Side-chain swaps in a minibinder against signal peptidase I

The target is signal peptidase I from Candidatus Peribacteria, possibly a single domain of it.

Target sequence: MNNIFKGNASDTNDYQGWFLGHFLPKDSPMCSSDLEMKWGTAKAGWEREEWAPAIEQQTISILISGECVTVFPDEEVELNKPGDYVIWQNVSHSFRAISDCTLLTIRWPSID

Starting binder sequence: SEEEEEAERNRRIFRTIRRVLRAMGIPRKIIRTVLQAFKLAVAQEIPWLYEELEEEEEEFEEEEEEEEQ

This is the structural model for those sequences.
């Protein structure tokens, strides 16, 4: 969800959150119109209140640590080992953390 | 052409993903997994790009081995 987690370098927790995309200063090496990257964390039990809308960007979320579930209209995908990932496009989704977890999310392109 | 432009964009994305994750200190095994997921995603639209990206990935790994002890 880009509106809930949208930010710039000044808004990131620990300087590791929303750290690459078109929204960064143009002279930053992390400024890019090609893709966006976010380092995201969630506490055990956290769950989205509303489903994120379908977007045309293709998205990969990969589990760095912990366990979580990515929820789609027709299936749920559990990520429970480092390196587990899910890819999606043009579909709404939700999310819940089973444990404290950390995910890297990449999506492209980085569109205005 | 639109396909060639998209392929070049995807090559840039591929390189950016690797460069950034390496700089962040992400374990190589996880970086490999992210790049594999990316290759599969782009191959749905541009199948021939899969092999090009695999070759480039192999070059990255050779460079890493040379830089490490």
């Amino acid at each position: 969800m880009n509106n809930i987690f949208k930010g710039n370098a000044s808004d990131t927790n620990d300087y590791q959150g929303w750290f690459l995309g078109h929204f960064l200063p143009k002279d930053s090496p992390m400024c890019s119109s090609d893709l966006e990257m976010k380092w995201g964390t969630a506490k055990a039990g956290w769950e989205r209140e509303e489903w994120a809308p379908a977007i045309e960007q293709q998205t990969i979320s990969i589990l760095i640590s912990g366990e979580c579930v990515t929820v789609f209209p027709d299936e749920e995908v559990e990520l429970n080992k480092p390196g587990d990932y899910v890819i999606w496009q043009n579909v709404s989704h939700s999310f819940r953390a089973i444990s404290d977890c950390t995910l890297l999310t990449i999506r492209w392109p980085s569109i205005d | 052409s639109e396909e060639e432009e998209e392929a070049e964009r995807n090559r840039r994305i591929f390189r950016t993903i690797r460069r950034v994750l390496r700089a962040m200190g992400i374990p190589r095994k996880i970086i490999r997994t992210v790049l594999q997921a990316f290759k599969l995603a782009v191959a749905q639209e541009i199948p021939w790009l899969y092999e090009e990206l695999e070759e480039e990935e192999e070059e990255f790994e050779e460079e890493e081995e040379e830089e490490e002890q």

All structures and outcomes here, whether gains, losses or no change, are computational predictions rather than measurements.

The first mutant, I13->L in the binder's first helix, is expected to reduce affinity. Neither it nor the starting design settles into a reliable position on the target, so contacts cannot explain the difference. The starting design remains the current lead.

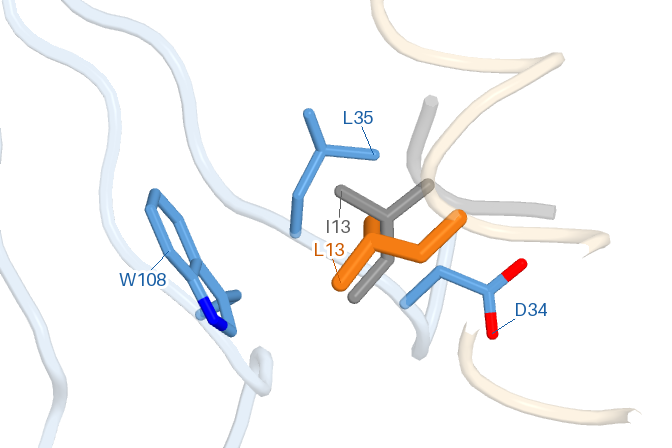
I13->L is shown with target D34, L35 and W108, with the old side chain gray, the new one orange and target residues blue. Throughout, dashed lines are the polar contacts of just the one model drawn; the discussion ignores those that don't recur across predictions.

L21->T + A41->V is computed to be favorable and becomes the current lead. The binder now has a defined pose: V41, in the second helix, rests against target Q58, I87 and W108, while T21, in the first, only grazes target M37 and L104. Valine plausibly fills a mostly nonpolar site better than alanine, although neither swap is tested alone.

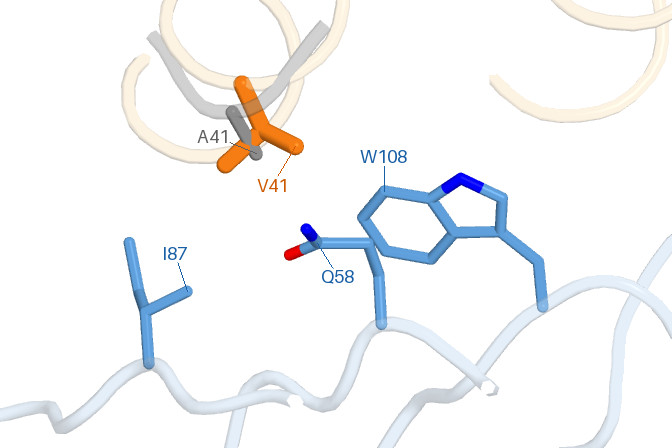
A41->V is shown with target Q58, I87 and W108.

With V20->Q + M24->L, predicted affinity decreases. In the current lead, these first-helix residues share target F19, with V20 also meeting target M37 and M24 meeting target W39. The mutant has no dependable pose. A polar amide may suit this greasy patch poorly, and leucine may not follow the aromatic rings as flexible methionine does.

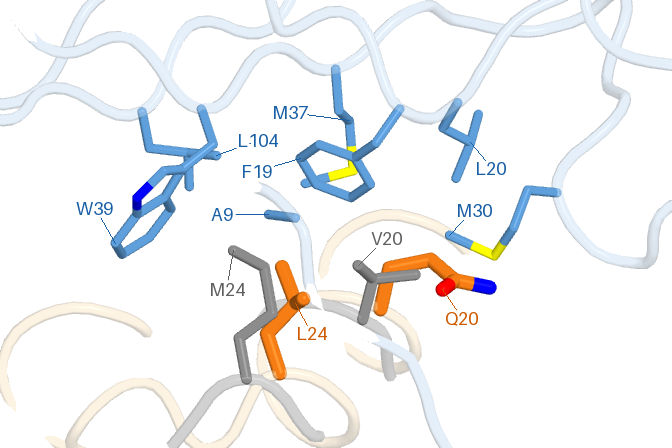
V20->Q + M24->L is shown with target A9, F19, L20, M30, M37, W39 and L104.

R12->Q + F38->H is expected to reduce affinity sharply. Binder R12, in the first helix, forms a salt bridge with target D34, and binder F38, in the second, lies against target W108. The swaps remove the charge and make the ring smaller and more polar. Either could explain why the mutant cannot be placed reliably.

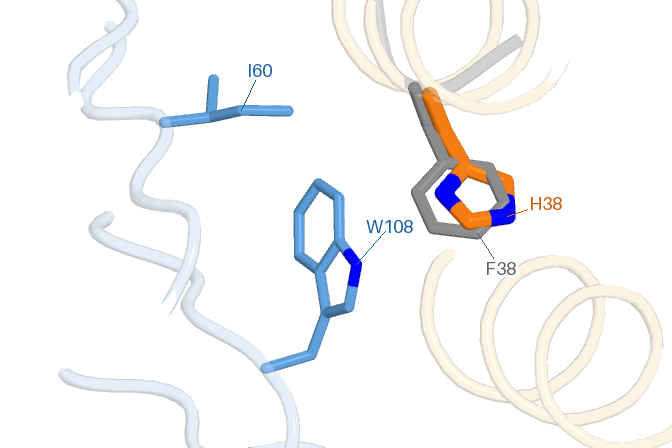
F38->H, laid onto the earlier design's pose, is shown with target I60 and W108.

Predicted affinity increases with T33->I + Q36->E, and both second-helix swaps are carried forward. Binder I33 keeps the threonine's contacts with target I62 and Y85 and adds G83, suggesting that a larger, fully nonpolar side chain suits this surface. Position 36 has no persistent target contact before or after, so its contribution is unclear.

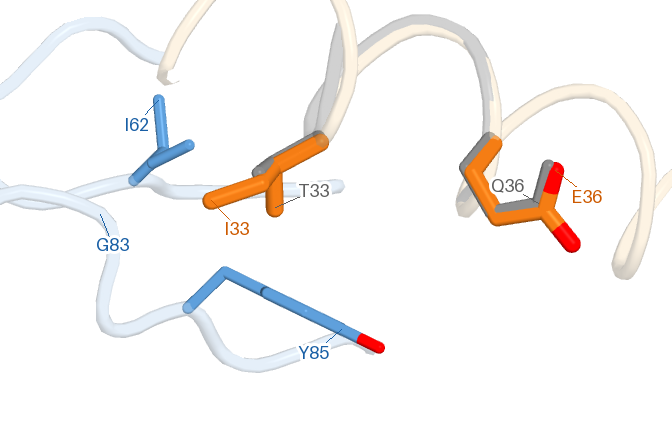
T33->I + Q36->E is shown with target I62, G83 and Y85.

I30->H + A37->I, also in the second helix, is computed to be unfavorable. Histidine retains target I62 and P82 but trades I64 for G83, giving up an aliphatic partner. Binder I37 extends beyond the alanine's partners, target I60 and Y85, to reach I87, yet binder V41 loses that same residue. The extra bulk may simply displace a neighbor.

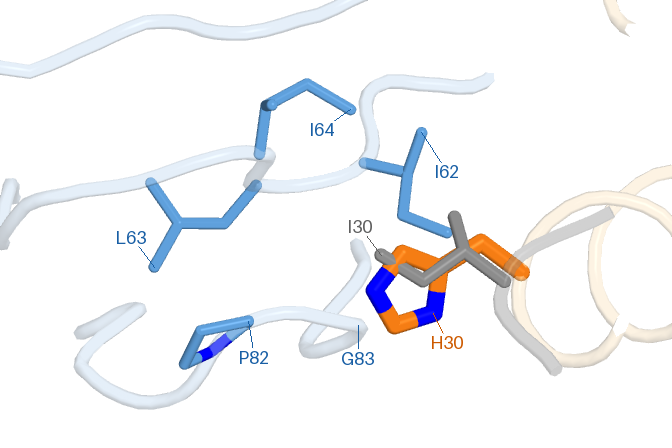
I30->H is shown with target I62, L63, I64, P82 and G83.

F38->I + V41->Y brings a large drop in predicted affinity. Locally, little seems amiss: I38 keeps target W108 and adds I60, and Y41 has the same partners as valine. Farther away, however, binder I13 loses target L35, and binder I30 and I33 lose target I62. The reshaped side chains, perhaps the bulky tyrosine especially, may tilt the binder away from the surface.

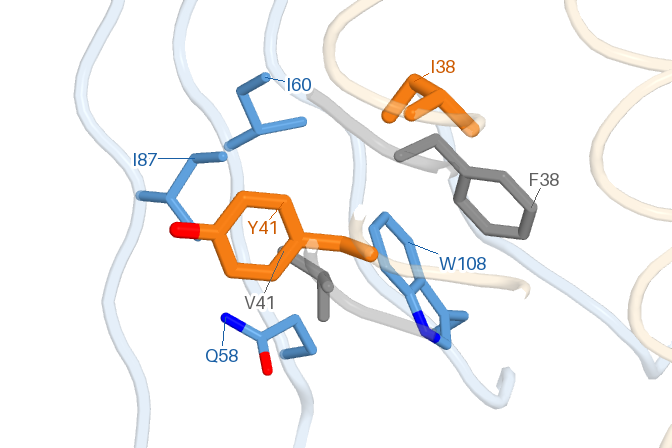
F38->I + V41->Y is shown with target Q58, I60, I87 and W108.

R9->Q + F38->Y is computed to be strongly unfavorable. Binder R9, in the first helix, only brushes target D34, and glutamine makes similarly faint contact with D34 and P109. Tyrosine still meets target W108. These contacts do not explain the loss, though burying a hydroxyl or removing a positive charge near the aspartate could be costly.

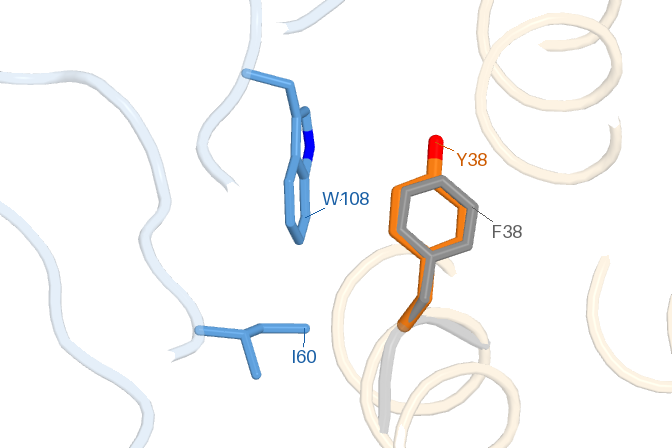
F38->Y is shown with target I60 and W108.

For R12->I + A37->S, predicted affinity decreases steeply and the pose becomes uncertain. Isoleucine cannot replace the arginine's salt bridge to target D34, and serine puts a hydroxyl where alanine meets target I60 and Y85. Both swaps look chemically mismatched, but their effects cannot be separated.

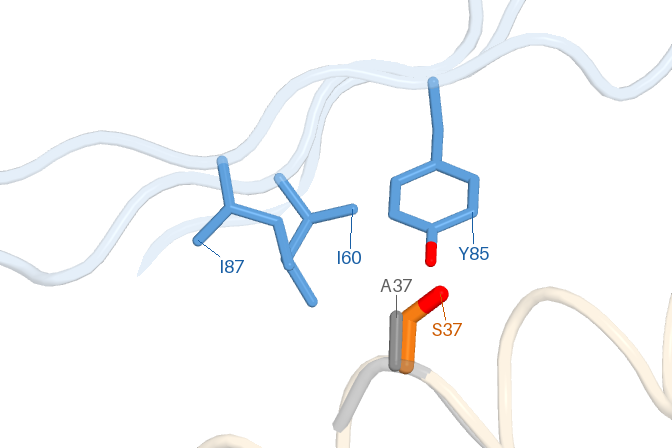
A37->S, laid onto the earlier design's pose, is shown with target I60, Y85 and I87.

I30->H + A37->V is expected to reduce affinity. As before, histidine exchanges target I64 for G83, and the enlarged residue 37 reaches target I87 while binder V41 loses it. Valine thus behaves much like isoleucine here. The fault could lie with the shared histidine or with the branching close to the backbone common to both residues.

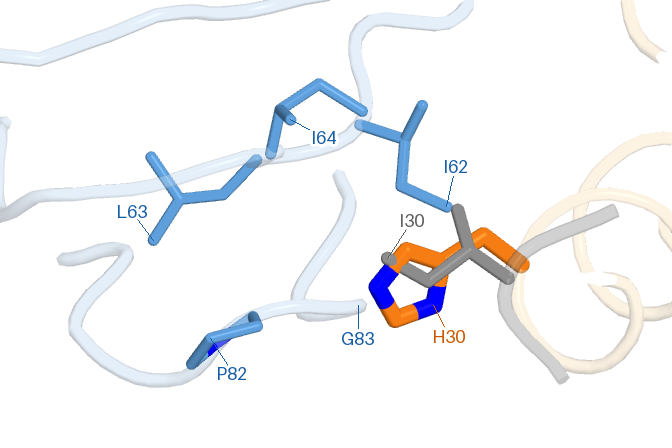
I30->H is shown with target I62, L63, I64, P82 and G83.

I30->V + A37->I lowers predicted affinity substantially. The shorter V30 keeps target I62 but reaches neither I64 nor P82, and binder I37 again gains target I87 as V41 loses it. The earlier mutant pairing I37 with H30 is penalized less, which suggests that reach matters at position 30.

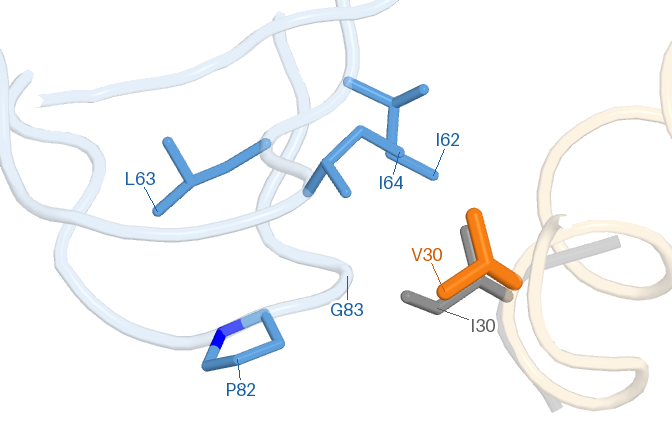
I30->V is shown with target I62, L63, I64, P82 and G83.

A37->L alone is expected to enhance affinity, and it joins the current lead. Leucine keeps target I60 and Y85 and adds I87, this time without binder V41 losing it. Because leucine branches farther from the backbone than isoleucine or valine, it may fill the space with less crowding, and it also suits a helix better.

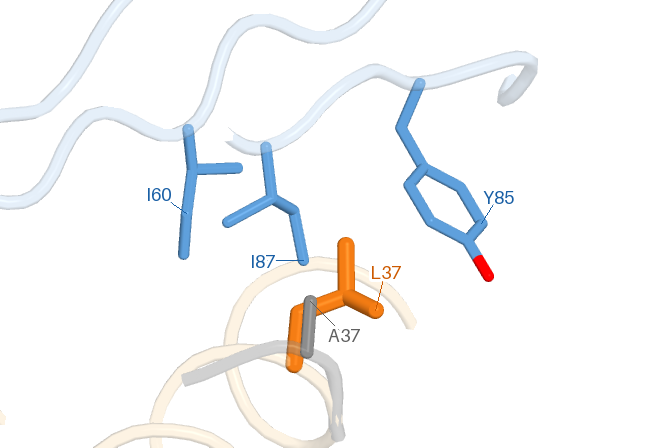
A37->L is shown with target I60, Y85 and I87.

A large decrease in predicted affinity follows I30->V + L37->Q, and no reliable pose remains. In the current lead, binder I30 meets target I62 and I64, and binder L37 sits among target I60, Y85 and I87. Shortening one and making the other polar probably weakens the second helix's hydrophobic face at both sites.

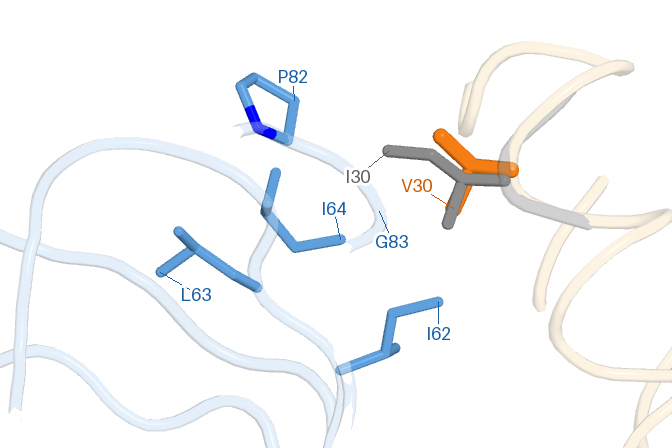
I30->V, laid onto the earlier design's pose, is shown with target I62, L63, I64, P82 and G83.

R9->M + F38->S is computed to be highly unfavorable. The mutant's placement is again uncertain. Binder R9 has only glancing contact with target D34 and P109, so removing the ring that lies against target W108 seems the likelier cause, although the lost charge may also count.

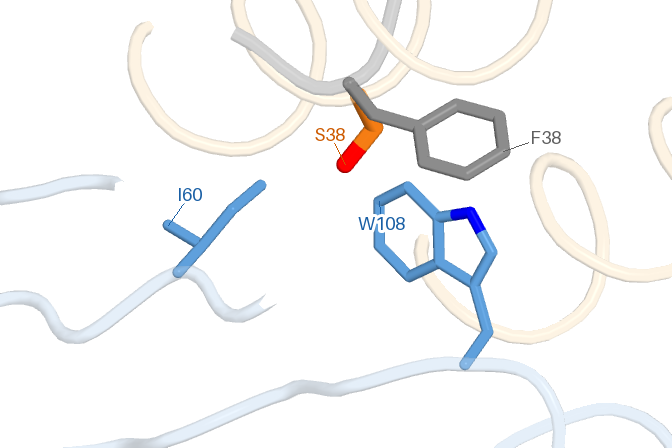
F38->S is shown with target I60 and W108.

With I13->F + M24->K, predicted affinity falls sharply and the model finds no clear pose. Binder I13 fits against target D34, L35 and W108, where a rigid phenyl ring may be too large. Lysine, meanwhile, brings a charge to the site where binder M24 lies on target F19 and W39.

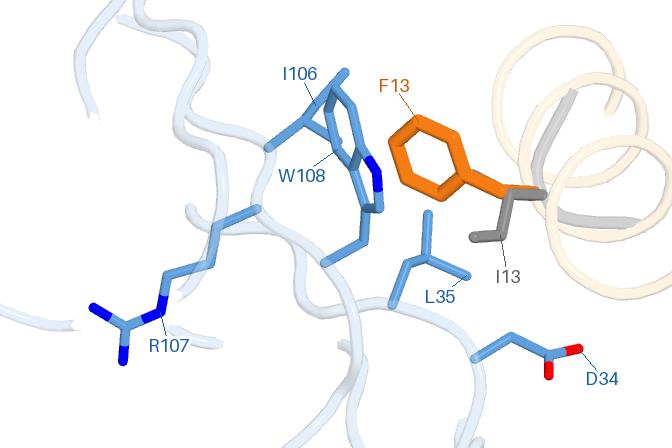
I13->F, laid onto the earlier design's pose, is shown with target D34, L35, I106, R107 and W108.

R9->Y + I13->S is expected to reduce affinity greatly. This mutant also lacks a well-defined position. Serine is probably too small and polar to cover target L35 and W108 as isoleucine does, while tyrosine removes the peripheral positive charge near target D34.

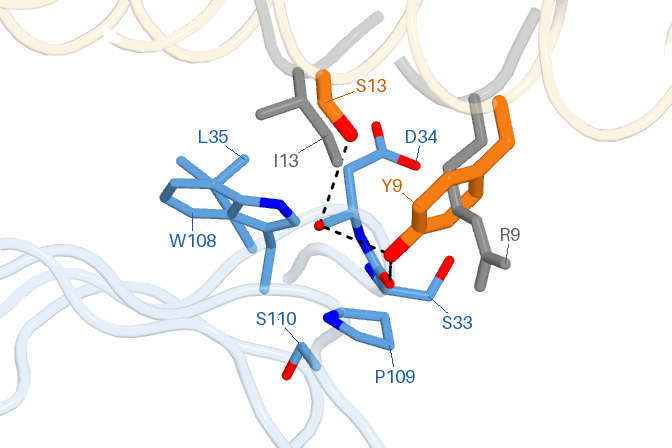
R9->Y + I13->S is shown with target S33, D34, L35, W108, P109 and S110.

Predicted affinity increases with I26->L + V34->A, which becomes the current lead. In the loop between the binder's helices, L26 meets target W39 just as isoleucine does. In the second helix, V34 presses on target I62, whereas alanine only skims I62 and I106. Binder L37 gains target I62, and binder I33 loses target Y85. The smaller residue may let the helix reseat, but neither swap can be credited alone.

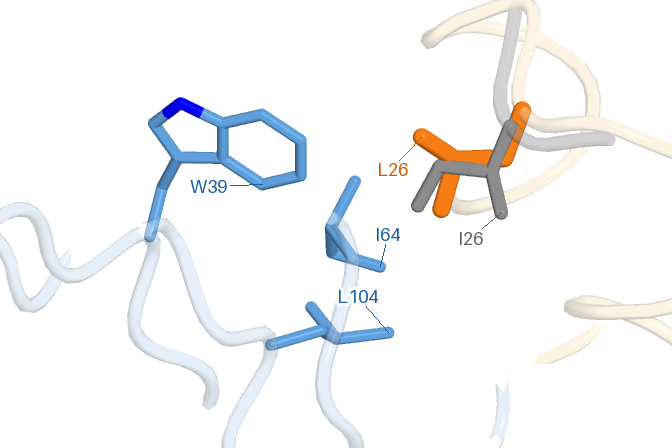
I26->L is shown with target W39, I64 and L104.

L37->I is computed to be unfavorable. Isoleucine retains target I60, Y85 and I87 but loses I62, and a new contact between binder V20 and target L20 evidently does not compensate. Since the two side chains are isomers, this single swap points to shape, beyond hydrophobicity alone, as important at position 37.

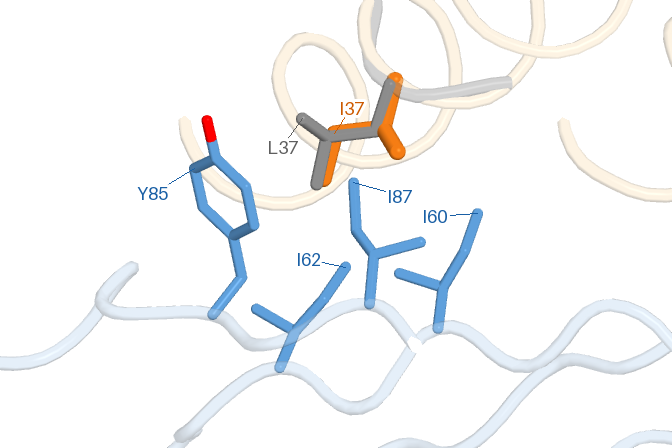
L37->I is shown with target I60, I62, Y85 and I87.

The best design overall carries L21->T + I26->L + T33->I + V34->A + Q36->E + A37->L + A41->V. Its predicted affinity is far higher than that of the starting design, and its interface is modelled with confidence.

Final binder sequence: SEEEEEAERNRRIFRTIRRVTRAMGLPRKIIRIALELFKLVVAQEIPWLYEELEEEEEEFEEEEEEEEQ

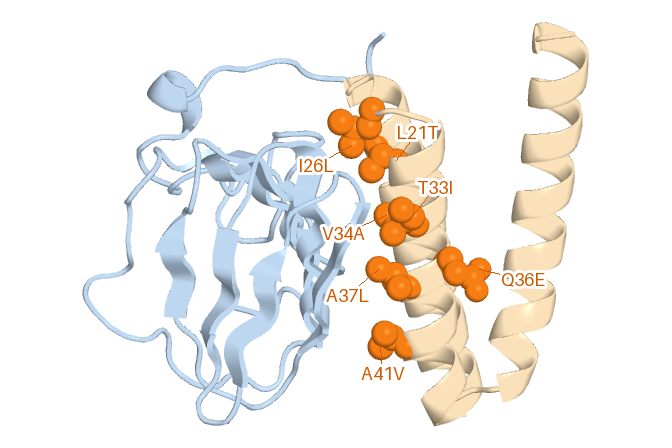
The final complex is shown with the target pale blue, the binder pale orange and the side chains that differ from the start as orange spheres.

The predictions favor a binder that covers this target's hydrophobic strands and adjoining loops with closely fitted nonpolar side chains. On the binder's second helix, the clearest preference is leucine at 37, against target I60, I62, Y85 and I87. Around it, they favor isoleucine at 30 for target I62 and I64, isoleucine at 33 beside target G83, and a small residue at 34. Binder F38, V41 and V42 gather around target W108, with the compact V41 also reaching target Q58 and I87.

On the first helix, the favored pattern is arginine at 12 for the salt bridge to target D34, isoleucine at 13 against target L35 and W108, and nonpolar V20 and M24 over target F19. Binder T16 and I17 meet target L35 and I106, respectively, and the loop's L26 joins M24 on target W39.

The predictions argue against isoleucine in place of leucine at 37. Less firmly, because the evidence comes from paired swaps, they disfavor polar or charged residues at 13, 20, 24, 37 and 38, valine or histidine at 30, bulky rings at 13 or 41, any tested replacement of F38, and loss of the arginines near target D34.